Student: The target is a DUF4347 domain-containing protein from Pirellulaceae, or possibly one domain of it: MKHRFYAHINLVVLSKEDFSSDPQLKSNLAQFFQIDGLKARELLKNEYFTILAHGEPENLDGLNDQASLGWIHNLYQAYGKRRKILLLACDTGWVLCRKVAMMLKQQVIAPNSEATFDFKTGNIIVTGDNKSKWVKCYPSGNMEYSRGKVLEASFLE

The starting design is an 83-residue minibinder: SEEEERELRRIQRLLNRAAREAAGLAMNGAPEDRVWQVFRDLVARLRNEGFDVRLYVYLKAEQPSKSTRYVDVELHLEVERRQ

Backbone model:
């Protein structure tokens, strides 16, 4: 019996000036490529355009909101392939995520706090208090929140 | 069966590891031949385990600026146990 398998990684990494001089971003990238848990496997099966960057609620670090939107727009036009977006930039779930979803007419998922990789479980989690969640933003501007801190496969669907 | 399901999960894990390794090498600027060797090793391993194997690969890596690195890896794997 023939069996078929699929794996996909579509990732852009953004730094303020020079990727080679950003050790935290390099560490996050290395962690992203080394996760081998159930949730990481489901991320690889889903066709997401993933952006890894430093973030603030309204912007990417070192940019204002207009510059952040312009940069994301240009990257999506070049590399996004009309895919759903996973914006792995801390805090951007508060504001920037919604603006990106409306601008690009695409679903965007982002954390509203710090996101980290849990190597023990293989999960991608939002760290923080009981208000810290994954946020799914729709083209309409509507927002949906994860039940907990773990980025679940059902939330990525 | 449980044994078959475990085998399928193991093959999926091998494919995921190959995707991650290739993407990491490509994003770090490794020579193209080194990146392709990841896929050759995966195919050889599965064939040595008794499978007929086809692997379709799309791989693109770019660095348009010092501030931006991009990788796109898409793998489609077909396996069938050789009789």

Where do they meet?

Tutor: The binder's second strand pairs with the target's backbone from H3 to V13. Its first helix lies alongside, over target F5, I9, L29 and F33. All structures and outcomes here are computed, not measured.

Student: What about S67→T + H76→E? Binder S67 pairs with the backbone of target S15 and touches W71, while binder H76 rests on target Y6.

Tutor: Predicted affinity rises, making this mutant the incumbent. T67 keeps the pairing, adds hydrogen bonding to S15 and meets target E17. E76 stays on Y6 and forms a salt bridge with target R4. Either swap could be responsible.

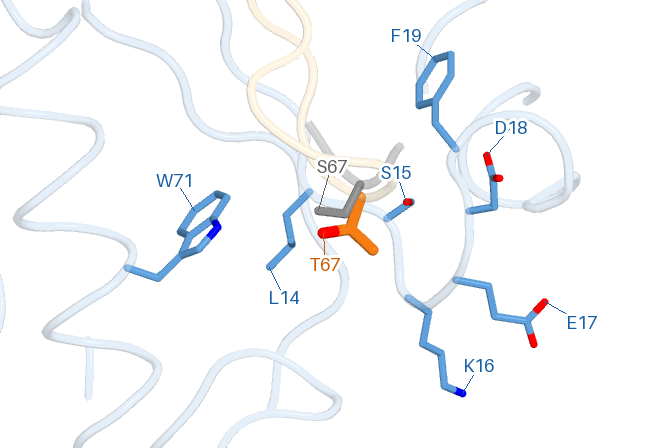
S67→T near target S15, E17 and W71, with the old side chain gray, the new one orange and target residues blue. Throughout, dashed lines are the polar contacts of just the one model drawn; a bond that most other predictions lack is treated as absent in the text.

Student: Next is R13→Q + E80→R. Binder R13 sits against the like-charged target R41, and E80 against target M1 and K2.

Tutor: Computed binding is about the same, so the incumbent stays. Q13 has no lasting contact, and R80 puts a positive charge near K2. One repulsion may simply replace another.

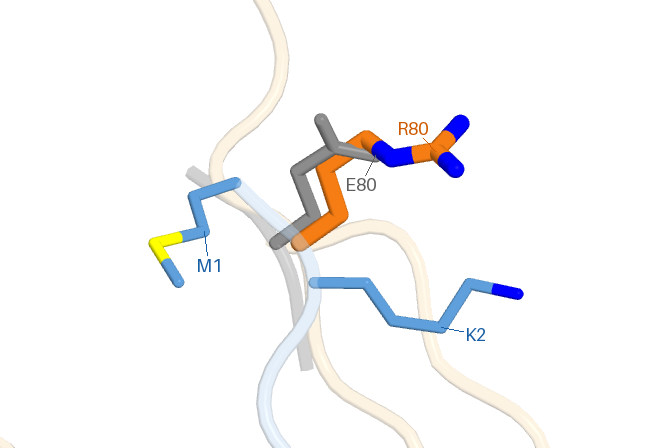
E80→R beside target M1 and K2.

Student: And A23→W + T68→L? Binder A23 nestles against target I9 and F33. T68 hydrogen-bonds to target W71 and touches target L75.

Tutor: The modelled interface deteriorates sharply. W23 also reaches target L11 and L29, but binder M27 loses F33. L68 keeps its neighbours without the hydrogen bond. Tryptophan may crowd a snug spot, or leucine may suit 68 poorly.

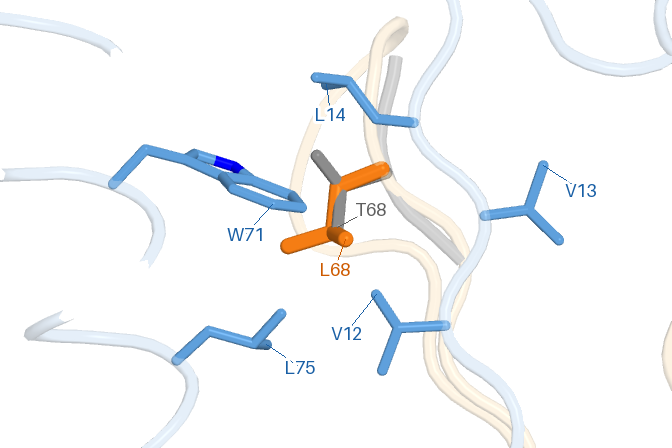
T68→L near target L14, W71 and L75.

Student: How does R17→Y + E76→M fare? Binder R17 only grazes target D36, and E76 has its salt bridge to target R4.

Tutor: It ranks level with the incumbent and is not kept. Y17 finds no steady partner, while M76 lies against target R4 and Y6. The salt bridge looks replaceable, perhaps by nonpolar contact.

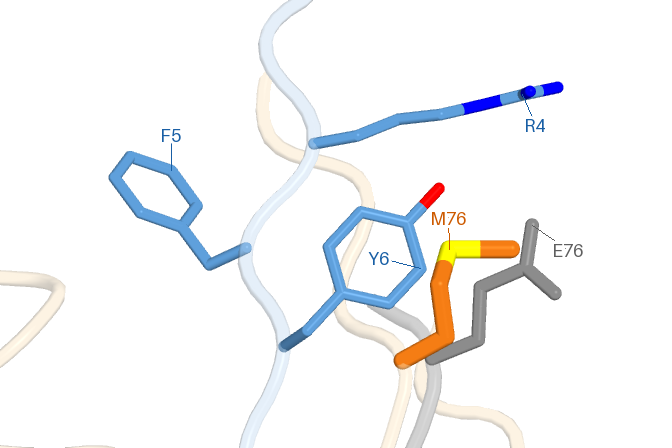
E76→M beside target R4, F5 and Y6.

Student: What does G24→F do? That binder glycine hardly reaches target F33.

Tutor: The mutant is predicted to bind more tightly and becomes the incumbent. F24 settles against target A30 and F33. The ring probably covers hydrophobic surface that glycine leaves open, and replacing glycine may also steady the helix.

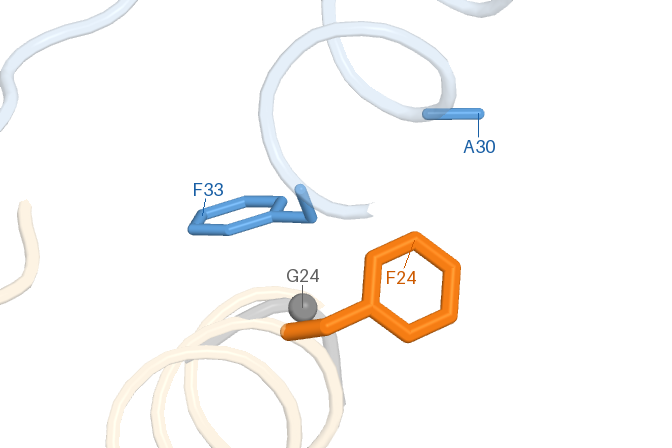
G24→F beside target A30 and F33.

Student: Now L75→A, where the binder's backbone pairs with target A7.

Tutor: Computed binding goes down. The pairing survives, but binder R20 and M27 lose packing against target D36 and F33 respectively. Leucine may brace the binder's helix against its strand, an indirect role.

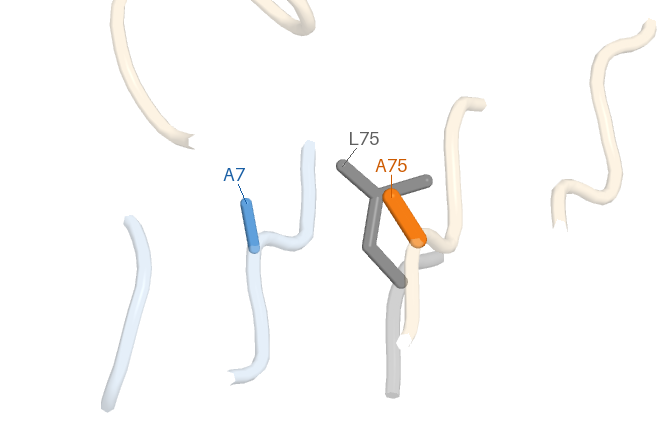
L75→A beside target A7.

Student: What about T68→D + L77→W? Binder T68 now touches target L14, while L77 pairs with target F5 and lies against it.

Tutor: It ranks far lower, and no reliable bound arrangement emerges, so there are no contacts to interpret. A charge beside L14 could be costly, as could a bulky ring beside F5.

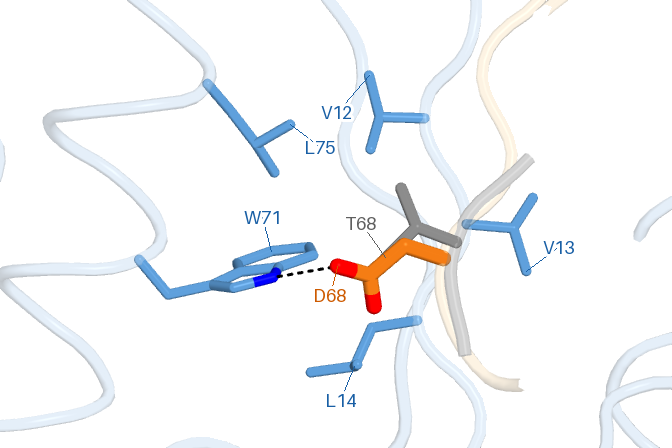
T68→D near target V12, L14 and W71.

Student: And V71→P? The backbone of binder V71 hydrogen-bonds with target L11.

Tutor: Predicted affinity falls steeply, again without a trustworthy placement of the binder. Proline has no amide hydrogen to donate and restricts the backbone, so it probably breaks the strand pairing.

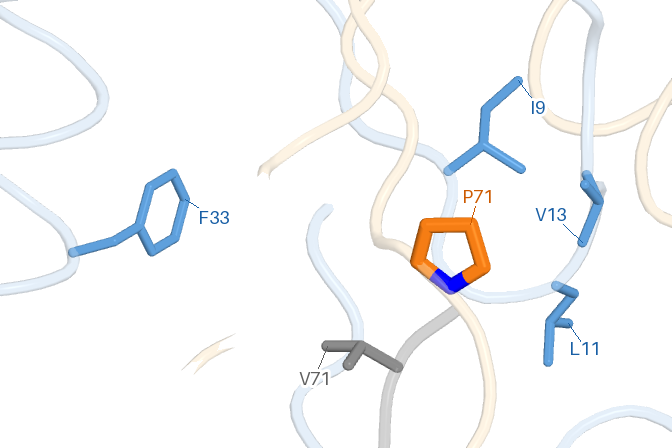
V71→P near target I9, L11, V13 and F33.

Student: Next is A19→S, at a binder position just brushing target A7 and I9.

Tutor: This mutant is predicted to bind more weakly. Serine makes the same faint contact, and binder N16 loses target L44. The contacts explain little, though a hydroxyl may be unwelcome in this nonpolar spot, and serine favors helices less than alanine.

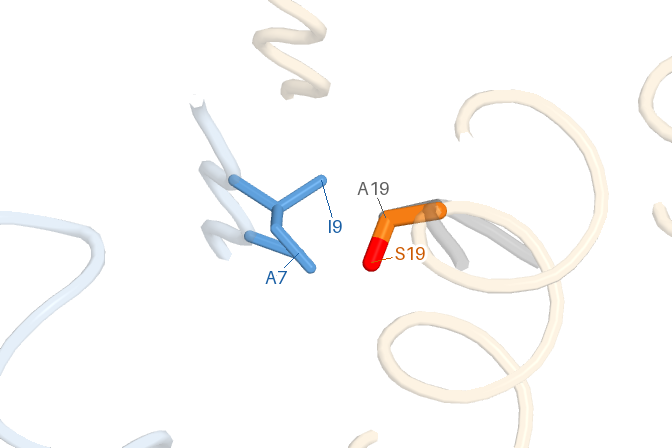
A19→S beside target A7 and I9.

Student: What of R17→N + D72→E? In the incumbent, binder R17 forms a salt bridge with target D36, and D72 with target K81 and R83.

Tutor: Predicted affinity hardly moves, and neither swap is kept. N17 lets go of D36. E72 retains its salt bridges and reaches target H8 and N10, so either acid seems to fit.

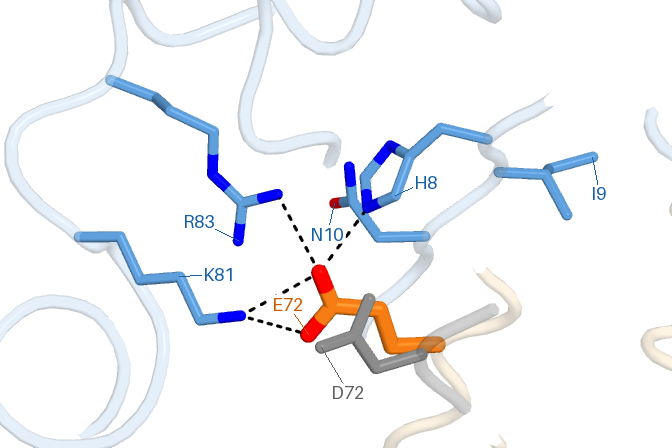
D72→E among target H8, N10, K81 and R83.

Student: Consider M27→I + V73→L. Binder M27 touches target L11, V13, L29 and F33, and V73 pairs with the backbone of target I9.

Tutor: The modelled interface improves, and this becomes the incumbent. I27 touches only L29, and L73 keeps the pairing. Meanwhile binder F24 gains L29, binder R69 gains V13, and binder L75 gains target A7. The hydrophobic side chains may settle together better, but neither swap can be credited alone.

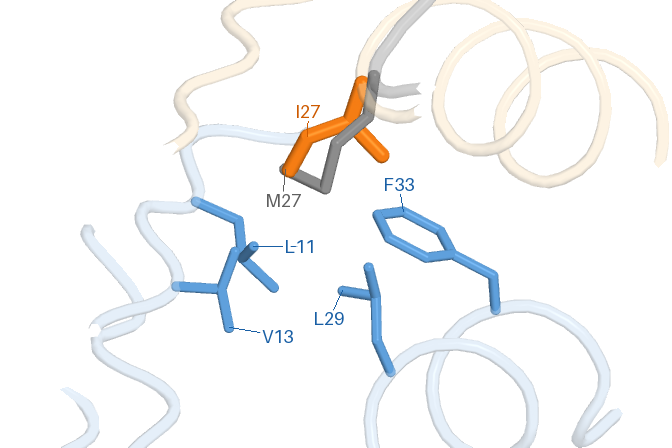
M27→I near target L11, V13, L29 and F33.

Student: How about T68→G + E80→L? Binder T68 rests on target L14, and E80 on target M1 and K2.

Tutor: Computed binding drops a long way. G68 scarcely meets target V13 and L14, and L80 keeps only K2. Leucine, aspartate and glycine at 68 all accompany large losses, so threonine's small, branched, strand-favoring shape may matter. Each comes with a second swap, however.

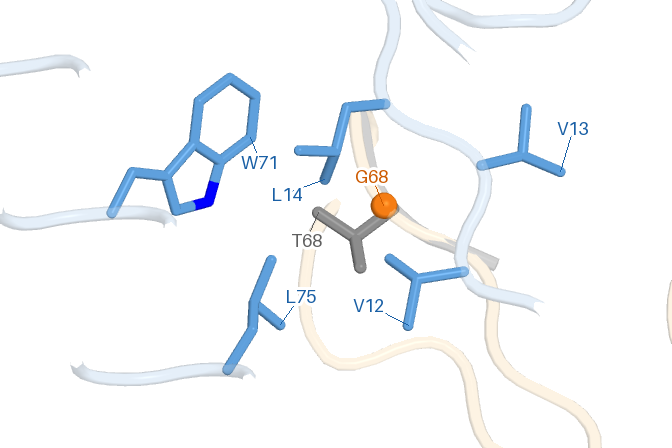
T68→G near target V13, L14 and W71.

Student: And F24→V? The binder's ring currently covers target L29, A30 and F33.

Tutor: It ranks lower. V24 reaches only F33. Since phenylalanine outranks both glycine and valine here, the patch appears to reward a large hydrophobic group.

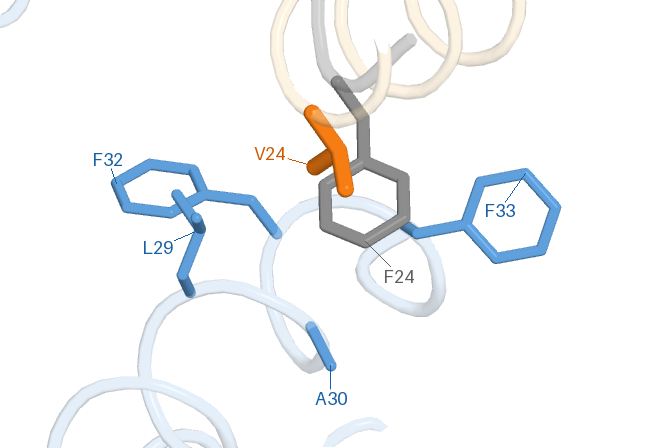
F24→V beside target L29, A30 and F33.

Student: What happens with Y70→M + L75→Y? Binder Y70 hydrogen-bonds to target N10 and touches L11, V12 and Y79. Binder L75 pairs with and contacts target A7.

Tutor: Predicted affinity falls. M70 keeps V12 and Y79 but loses N10 and L11. Y75 adds target Y6, while binder L15 loses Y6 and A7. The missing hydrogen bond could matter, or the larger ring could be displacing the helix.

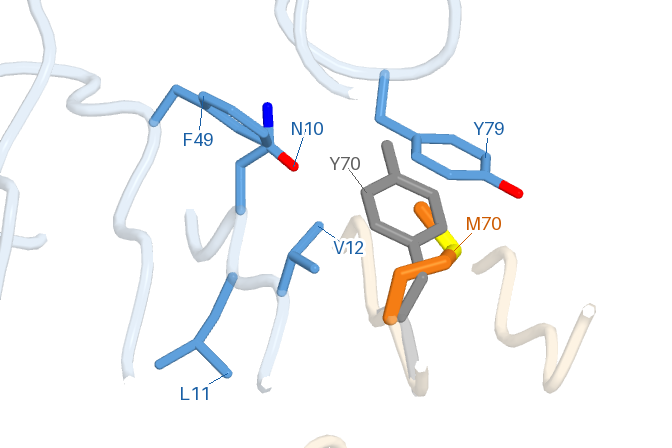
Y70→M near target N10, V12 and Y79.

Student: Then R20→Q + E78→L. Binder R20 hydrogen-bonds to the backbone of target F33 and I35 and forms a salt bridge with D36. E78 has one with target R4.

Tutor: Computed binding is essentially unchanged, so the incumbent stands. Q20 still touches F33 and bonds to I35, and L78 lies along R4. Both salt bridges go, which suggests they contribute little, perhaps because water competes for them.

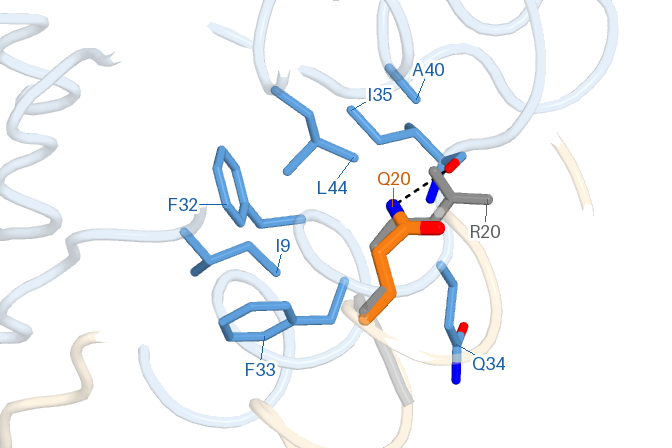
R20→Q near target F33 and I35.

Student: And K66→P + Y70→P? Binder K66 touches target D18 and pairs with F19. Y70 has its bond to target N10 and its contacts with L11, V12 and Y79.

Tutor: The mutant is predicted to bind more weakly and is set aside. P66 preserves the loop's contacts, whereas P70 keeps only Y79. That makes position 70 the likelier cause, though the swaps are not separated.

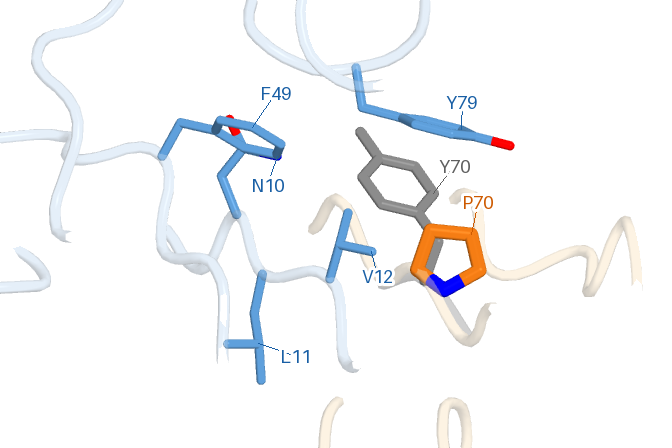
Y70→P near target N10, V12 and Y79.

Student: Which design comes out best?

Tutor: The one carrying G24→F + M27→I + S67→T + V73→L + H76→E. It ranks far higher than the start, with a confidently predicted interface: SEEEERELRRIQRLLNRAAREAAFLAINGAPEDRVWQVFRDLVARLRNEGFDVRLYVYLKAEQPSKTTRYVDLELELEVERRQ

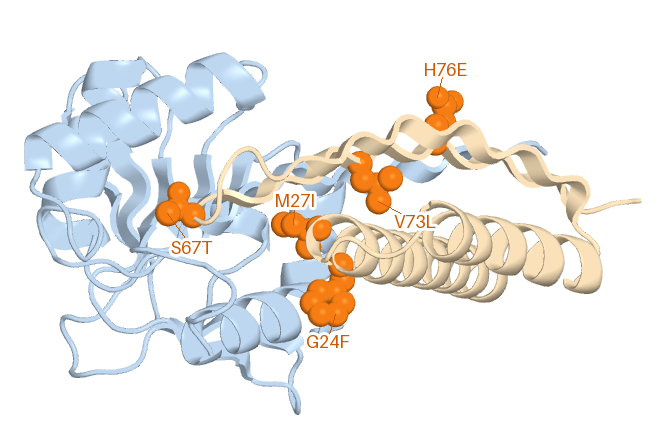
The final complex, with the target pale blue, the binder pale orange and side chains that differ from the start as orange spheres.

Student: So what does this target want from a binder?

Tutor: The predictions favor an unbroken strand, paired through binder positions 69, 71, 73, 75, 77 and 79, with a helix covering the hydrophobic surface beside it. They favor a large hydrophobic ring at binder 24, over target L29, A30 and F33, alanine over serine at 19, and leucine at 75. I27 with L73, and T67 with E76, are supported as pairs.

Less certainly, because the evidence comes from double swaps, they favor a small residue at 23, threonine at 68 beside target L14, and tyrosine at 70 reaching target N10 and Y79. Salt bridges to target R4 and D36 appear more negotiable. The swaps to avoid are proline within the paired strand, especially at 71, smaller side chains at 24 or 75, and probably tryptophan at 23 or 77.